# Shaping a nanobody against a Prochlorococcus peptidylprolyl isomerase

The surface this nanobody covers on its target, a peptidylprolyl isomerase from Prochlorococcus, is made of helices, a neighbouring loop and a little of a strand. It mixes acidic side chains with hydrophobic ones.

Target sequence: MTKAGLKVKINALPDNHISIELEVPAARCKSSYDAALSRLGSAIRLPGFRPGKIPKQVIIQQIGIARIKAAALEKLIDMTWKEAIVQESIEPISEAQLKEELQTLVDRFSPDRSVTFTLEAEVAAANKQEEE

Starting nanobody: EVQLVESGGGLVQPGGSLRLSCAASGYTSNLVMTGWYRQAPGKGREFVAAIYYVEGTKYADSVKGRFTISRDNSKNTVYLQMNSLRAEDTAVYYCAARTLFNRDKLYWGQGTQVTVSS

Co-folded model of the target and the binder:
């Protein structure tokens, strides 16, 4: 169910595949956005500003909100997949596949609300982790 | 998982141009970076250019102004336009990609030979 604020819904699919729906709470989306802003901002070099001393609004103007959202979301997807497989004792034998288009998720991502996305993976048949 | 297939290599005279292609298949919705590395005989593999979904394009200093990386509308094919080629650009050129879930791992194509010789 919920662990560290991550909600996980798993559905069994044919051929030893599972569908994993993840809902990441707004607080984590906010944290990831702020971390992405900081990471991307630390790489900017602008005349008139010392490295690492560039105001947030200038960073946002230089990089663009869409790129910050993309960086935040990419990190979240990777991190929460890794958490989910531990939490649910899943043994994937393939790389997970994002079912949504990444750009669509980036467009709707917000640091002020949760995000939901769906992954699909093939799992080992031995323990039948695909169910319910 | 993604598979990468390069094409477009060949023999060209100094000052000439070539366009390399890298076609991706498989879980291409997972891609976050596609780029090019090259390896000359007896040397290590070196970075040439990459296109990142988030950070845009990046180039090695040795190719800036001469090479241009781009991506088609489908986002399944990445191109490397190589202009003003020099003998030192002779190498096997490898397409490389990184995905959402294996961010520390590069997927590699099999390579395409580029030879710059008069």
């Amino acid at each position: 169910m919920t662990k560290a604020g991550l909600k996980v819904k798993i559905n069994a699919l044919p051929d030893n595949h599972i569908s994993i729906e993840l809902e990441v709470p707004a607080a984590r989306c906010k944290s990831s956005y702020d971390a992405a802003l900081s990471r991307l901002g630390s790489a900017i070099r602008l005349p008139g500003f010392r490295p690492g001393k560039i105001p947030k609004q200038v960073i946002i103007q230089q990089i663009g909100i869409a790129r910050i959202k993309a960086a935040a979301l990419e990190k979240l997807i990777d991190m929460t997949w890794k958490e989910a497989i531990v939490q649910e004792s899943i043994e994937p034998i393939s790389e997970a596949q994002l079912k949504e288009e990444l750009q669509t998720l980036v467009d709707r991502f917000s640091p002020d609300r949760s995000v939901t996305f769906t992954l699909e993976a093939e799992v080992a048949a031995a323990n039948k982790q695909e169910e319910e | 998982e993604v598979q990468l297939v390069e094409s477009g290599g060949g023999l060209v005279q100094p000052g000439g141009s070539l366009r390399l292609s890298c076609a991706a298949s498989g879980y291409t919705s997972n891609l976050v970076m596609t780029g090019w590395y090259r390896q000359a005989p007896g040397k290590g593999r070196e970075f040439v250019a990459a296109i990142y979904y988030v950070e845009g394009t990046k180039y090695a200093d040795s190719v800036k102004g001469r090479f241009t990386i781009s991506r088609d509308n489908s986002k399944n094919t990445v191109y490397l336009q190589m202009n003003s080629l020099r003998a030192e650009d002779t190498a096997v050129y490898y397409c490389a990609a990184r995905t959402l879930f294996n961010r520390d791992k590069l997927y590699w194509g099999q390579g395409t030979q580029v030879t710059v010789s008069s």

Residues are numbered sequentially along each chain, not by an antibody scheme. All structures and binding outcomes here are computed predictions, and none has been measured. Each variant is compared with the baseline, the best design so far, which is initially the starting nanobody.

## N30G

What happens when Asn30, in the binder's CDR1 loop, loses its side chain? The change is predicted to weaken binding and is not kept. Asn30 hydrogen-bonds to the backbone of target Ala96 and Leu98, whereas glycine makes no lasting contact. New contacts elsewhere, including binder Tyr53 against target Leu102 and Val106, apparently fail to compensate.

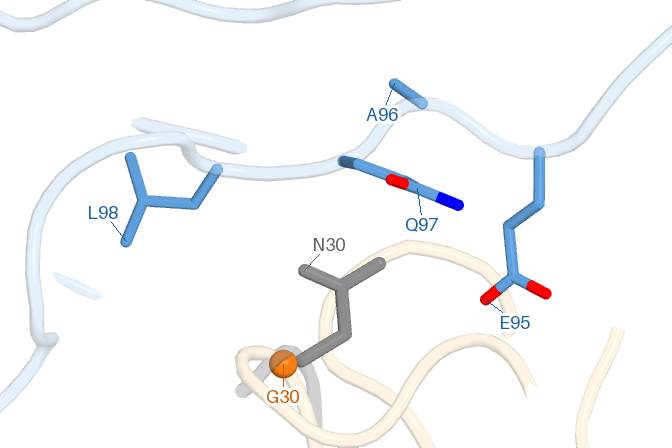
N30G, with the old side chain in gray, the new residue in orange and target Glu95 through Leu98 in blue. Only one of the repeated predictions is pictured each time, with dashes for its possible hydrogen bonds; the text goes by what most predictions agree on, which may be fewer bonds.

## S29G

How does glycine fare next door, in place of binder Ser29? Predicted binding is about the same, so serine stays. Its hydrogen bond to the backbone of target Leu98 disappears, while binder Val54 gains contact with target Gln103. That bond may be worth little, or the gain may offset it.

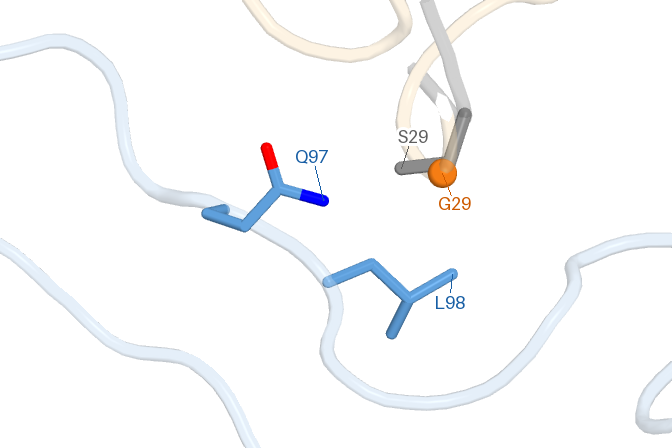
S29G beside target Gln97 and Leu98.

## F101R

Can arginine stand in for Phe101 in the binder's CDR3? This change is predicted to weaken binding greatly. The phenyl ring rests against target Ile77, Asp78, Trp81, Glu95, Ala96 and Leu119, and with arginine the nanobody cannot be placed reliably. Despite the nearby acids, this largely hydrophobic pocket probably resists a buried charge.

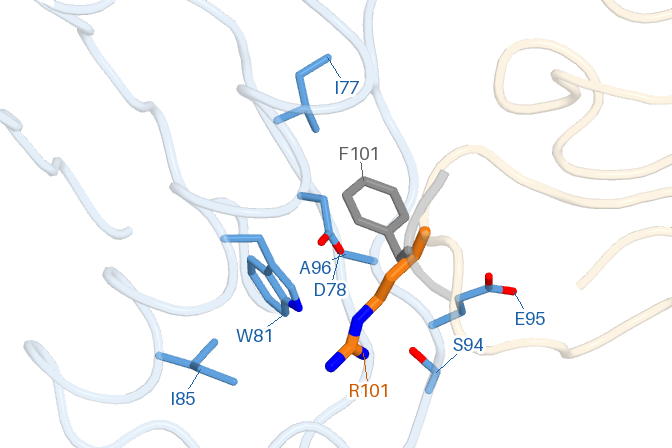
F101R with target residues including Ile77, Asp78, Trp81 and Glu95.

## N102H

What does histidine do in place of Asn102, also in CDR3? It leaves predicted binding essentially unchanged and is not carried forward. Asparagine only grazes target Glu95, while the histidine ring lies against it. Closer contact here seems to add little.

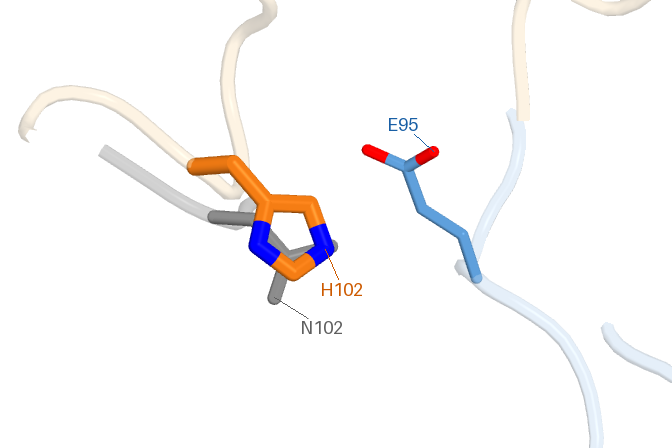
N102H next to target Glu95.

## L100V

What if the binder's Leu100, in CDR3, is shortened to valine? The change is predicted to strengthen binding, and this variant becomes the baseline. Leucine touches target Glu74 and Leu98, whereas valine touches Glu74 and Ile77, so its compact, branched shape may fit the helix better. Elsewhere, binder Tyr27 gains contact with target Ala96, and binder Glu1 loses a backbone hydrogen bond to target Glu95.

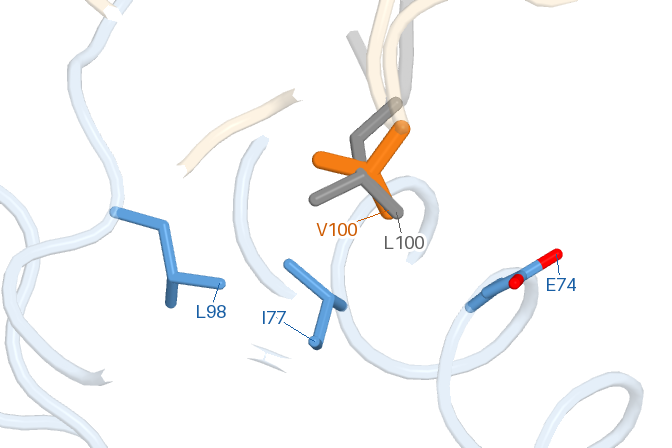
L100V among target Glu74, Ile77 and Leu98.

## N30D

Does aspartate, similar in shape, serve in place of binder Asn30? Binding is predicted to weaken, so asparagine remains. Its hydrogen bonds give way to glancing contact with target Ala96, Gln97 and Leu98, and binder Thr99 loses its bond to target Glu95. Aspartate lacks the amide's hydrogen-bond donor and brings negative charge to an acidic loop, either of which could explain the loss.

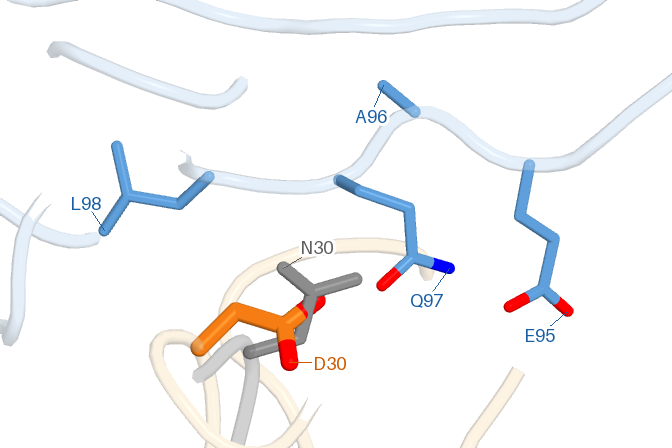
N30D alongside target Glu95, Ala96, Gln97 and Leu98.

## F101Y

What comes of adding a hydroxyl to binder Phe101? Tyrosine is predicted to weaken binding sharply. The baseline's ring sits among target Ile77, Trp81, Glu95, Ala96 and Leu119, but the variant yields no trustworthy complex. The pocket may offer the hydroxyl neither room nor a partner.

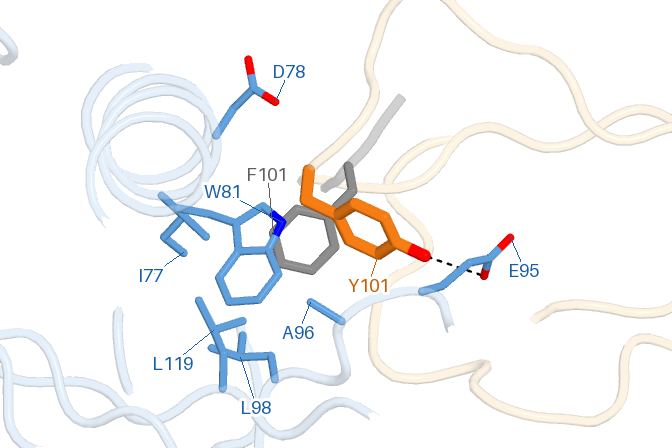
F101Y with target residues including Ile77, Trp81, Ala96 and Leu119.

## F101Q

How does flexible, neutral glutamine do at binder position 101? It is predicted to weaken binding severely. Glutamine touches target Ala96 and hydrogen-bonds to its backbone, but gives up the ring's contacts with Ile77, Trp81, Glu95 and Leu119. Binder Ser29 and Asn30 also lose bonds to the target backbone, suggesting that the ring helps hold CDR1 in position.

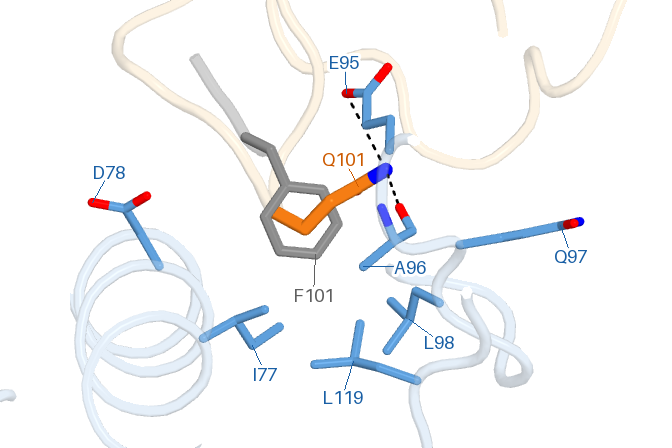
F101Q with target residues including Ile77, Ala96, Leu98 and Leu119.

## N30K

Would positively charged lysine suit binder position 30? Much weaker binding is predicted. Where asparagine bonds to the backbone of target Ala96 and Leu98, lysine leaves the binding arrangement uncertain. Its long side chain probably cannot reproduce the short amide's geometry.

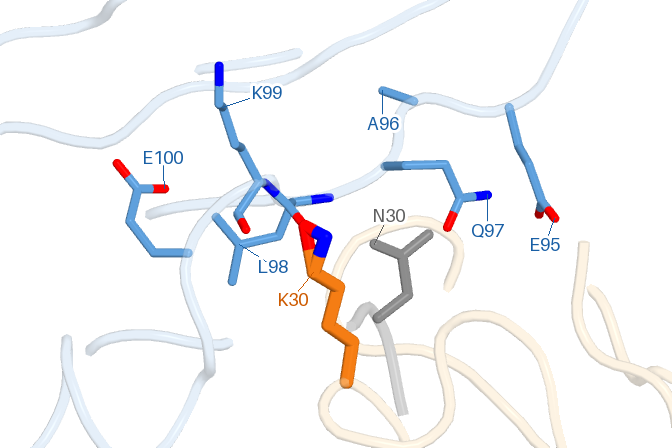
N30K along the target loop from Glu95 to Glu100.

## F101T

What about small, branched threonine in place of binder Phe101? It is predicted to weaken binding, and phenylalanine stays. Threonine hydrogen-bonds to target Glu95 and the Ala96 backbone but does not reach Ile77, Trp81 or Leu119. The polar bonds, and a new contact between binder Val54 and target Arg67, seem to repay only part of the lost packing.

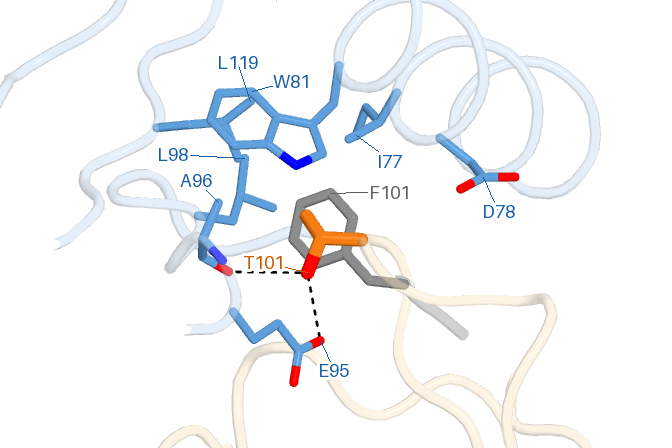
F101T with target residues including Ile77, Trp81, Glu95 and Ala96.

## V100T

Can threonine replace the similarly shaped Val100 of the binder? The swap is predicted to weaken binding greatly. Valine lies against target Glu74 and Ile77, while the threonine variant has no dependable placement. Since a methyl simply becomes a hydroxyl, the likely cost is burying a polar group beside Ile77.

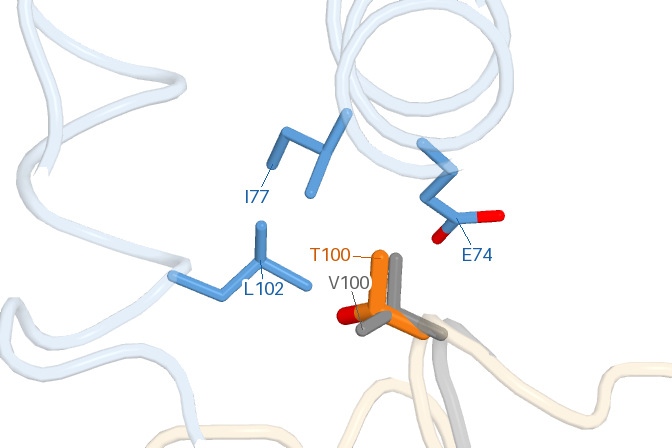
V100T near target Glu74, Ile77 and Leu102.

## V100K

What does lysine do at binder position 100? Predicted binding weakens steeply, so valine is retained. Lysine could in principle pair with target Glu74, but no convincing complex emerges. Valine's nonpolar fit against Glu74 and Ile77 appears to matter more than complementary charge.

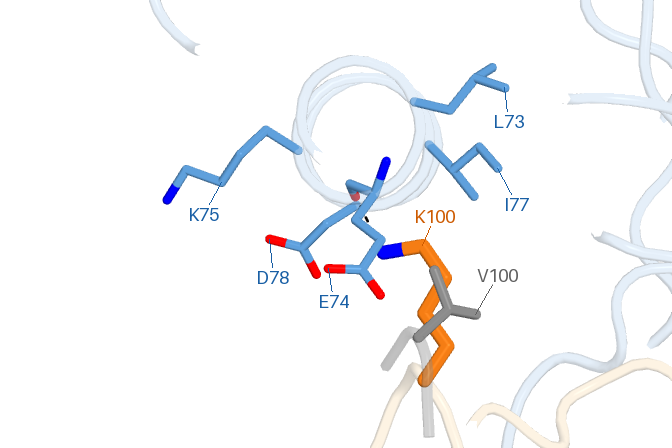
V100K beside target residues including Glu74, Ile77 and Asp78.

## V54I

What follows from enlarging Val54, in the binder's CDR2, to isoleucine? This is predicted to strengthen binding, and it joins L100V in the baseline. Valine touches target Ala70, while isoleucine also reaches Leu102, Gln103 and Val106, plausibly filling a mostly hydrophobic gap between helices. The backbone of binder Asn102 also gains a hydrogen bond to target Asp78.

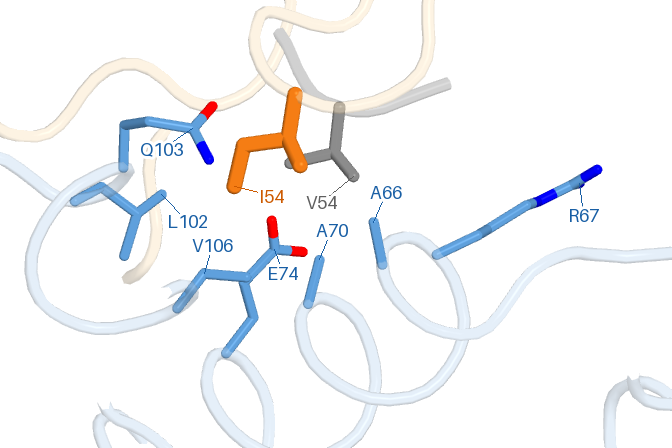
V54I with target residues including Ala70, Leu102, Gln103 and Val106.

## N30L

Is leucine, nonpolar but close in size, a substitute for binder Asn30? It is predicted to weaken binding drastically. In this baseline, asparagine hydrogen-bonds to target Glu95 as well as the backbone of Ala96 and Leu98. Leucine's side chain cannot form such bonds, which may be why the variant has no well-defined bound position.

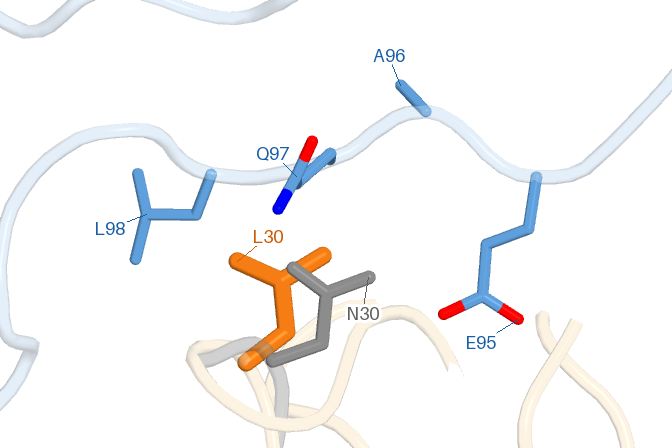
N30L, overlaid on the earlier design's pose, with target Glu95 through Leu98.

## N30R

How does arginine, rich in hydrogen-bond donors, fare at binder position 30? The prediction is far weaker binding, and Asn30 stays. No reliable complex shows anything replacing the bonds to target Glu95, Ala96 and Leu98. Donors alone seem insufficient without asparagine's length and shape.

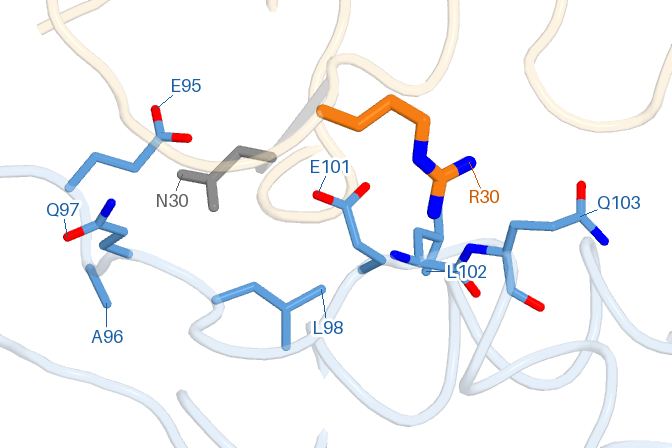
N30R, overlaid on the earlier design's pose, with target residues including Glu95, Ala96, Leu98 and Glu101.

## Y27E

What if glutamate replaces Tyr27 in the binder's CDR1? The change is predicted to weaken binding greatly and is dropped. Tyrosine lies along target Glu95, Ala96 and Gln97, while glutamate keeps only Gln97, and binder Ile54 loses touch with target Val106. Loss of the broad ring and repulsion from Glu95 may both contribute.

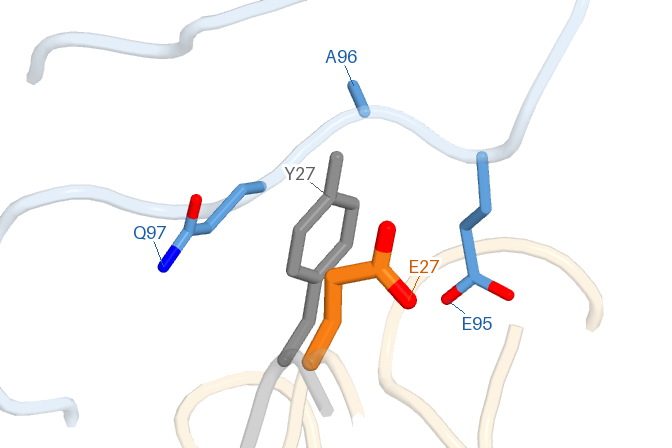
Y27E beside target Glu95, Ala96 and Gln97.

## S29N

What does asparagine do in place of binder Ser29? It is predicted to strengthen binding and enters the baseline. Serine bonds only to the backbone of target Leu98, whereas asparagine bonds to that of Leu98, Lys99 and Glu100 and nestles against Leu98, Glu100 and Glu101. The amide's longer reach seems to outweigh the loss of the bond between binder Asn102 and target Asp78.

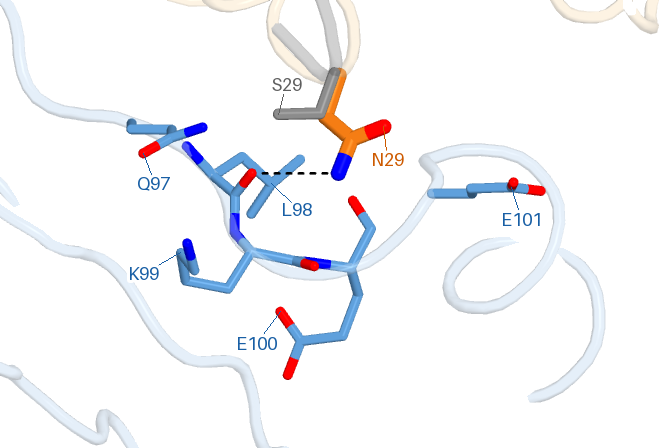
S29N along the target loop from Gln97 to Glu101.

## S29N+V54I+L100V

The best design overall carries S29N+V54I+L100V. It is predicted to bind far more strongly than the starting nanobody, and its interface is modelled with confidence.

Final sequence: EVQLVESGGGLVQPGGSLRLSCAASGYTNNLVMTGWYRQAPGKGREFVAAIYYIEGTKYADSVKGRFTISRDNSKNTVYLQMNSLRAEDTAVYYCAARTVFNRDKLYWGQGTQVTVSS

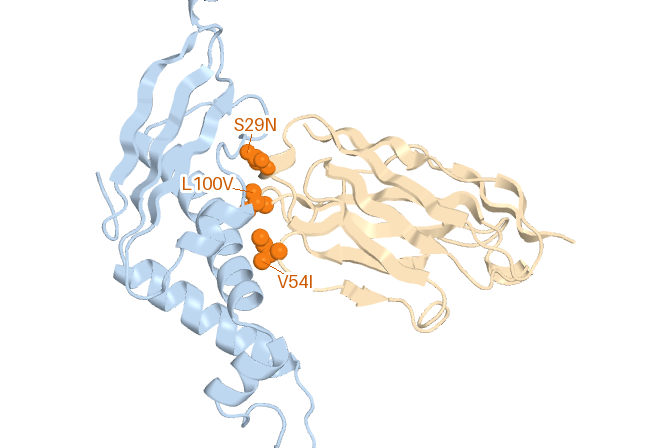
The whole final complex, with the target pale blue, the binder pale orange and the side chains of S29N+V54I+L100V as orange spheres.

## What this target wants from a binder

The predictions favor a hydrophobic centre in CDR3. Binder Phe101 occupies the pocket lined by target Ile77, Trp81 and Leu119, with compact binder Val100 beside it against target Glu74 and Ile77. Every polar or charged replacement tried at these positions weakens predicted binding, even those as conservative as F101Y and V100T. In CDR2, isoleucine is favored over valine at position 54, where it spans target Ala70, Leu102 and Val106.

Along the target loop from Glu95 to Glu101, the predictions favor short, neutral amides that bond to the backbone. Binder position 30 does best with asparagine, ahead of glycine, aspartate, leucine, lysine and arginine. Position 29 tolerates glycine but gains from asparagine, position 27 prefers tyrosine to glutamate, and position 102 accepts asparagine or histidine.

In the final model, binder Thr99 and Tyr107 hydrogen-bond to target Glu95, and binder Arg103 forms a salt bridge with target Glu74, though no variant tests their worth. Acidic as this surface is, the predictions argue against trading backbone hydrogen bonds or hydrophobic packing for positive charge at binder positions 30, 100 and 101.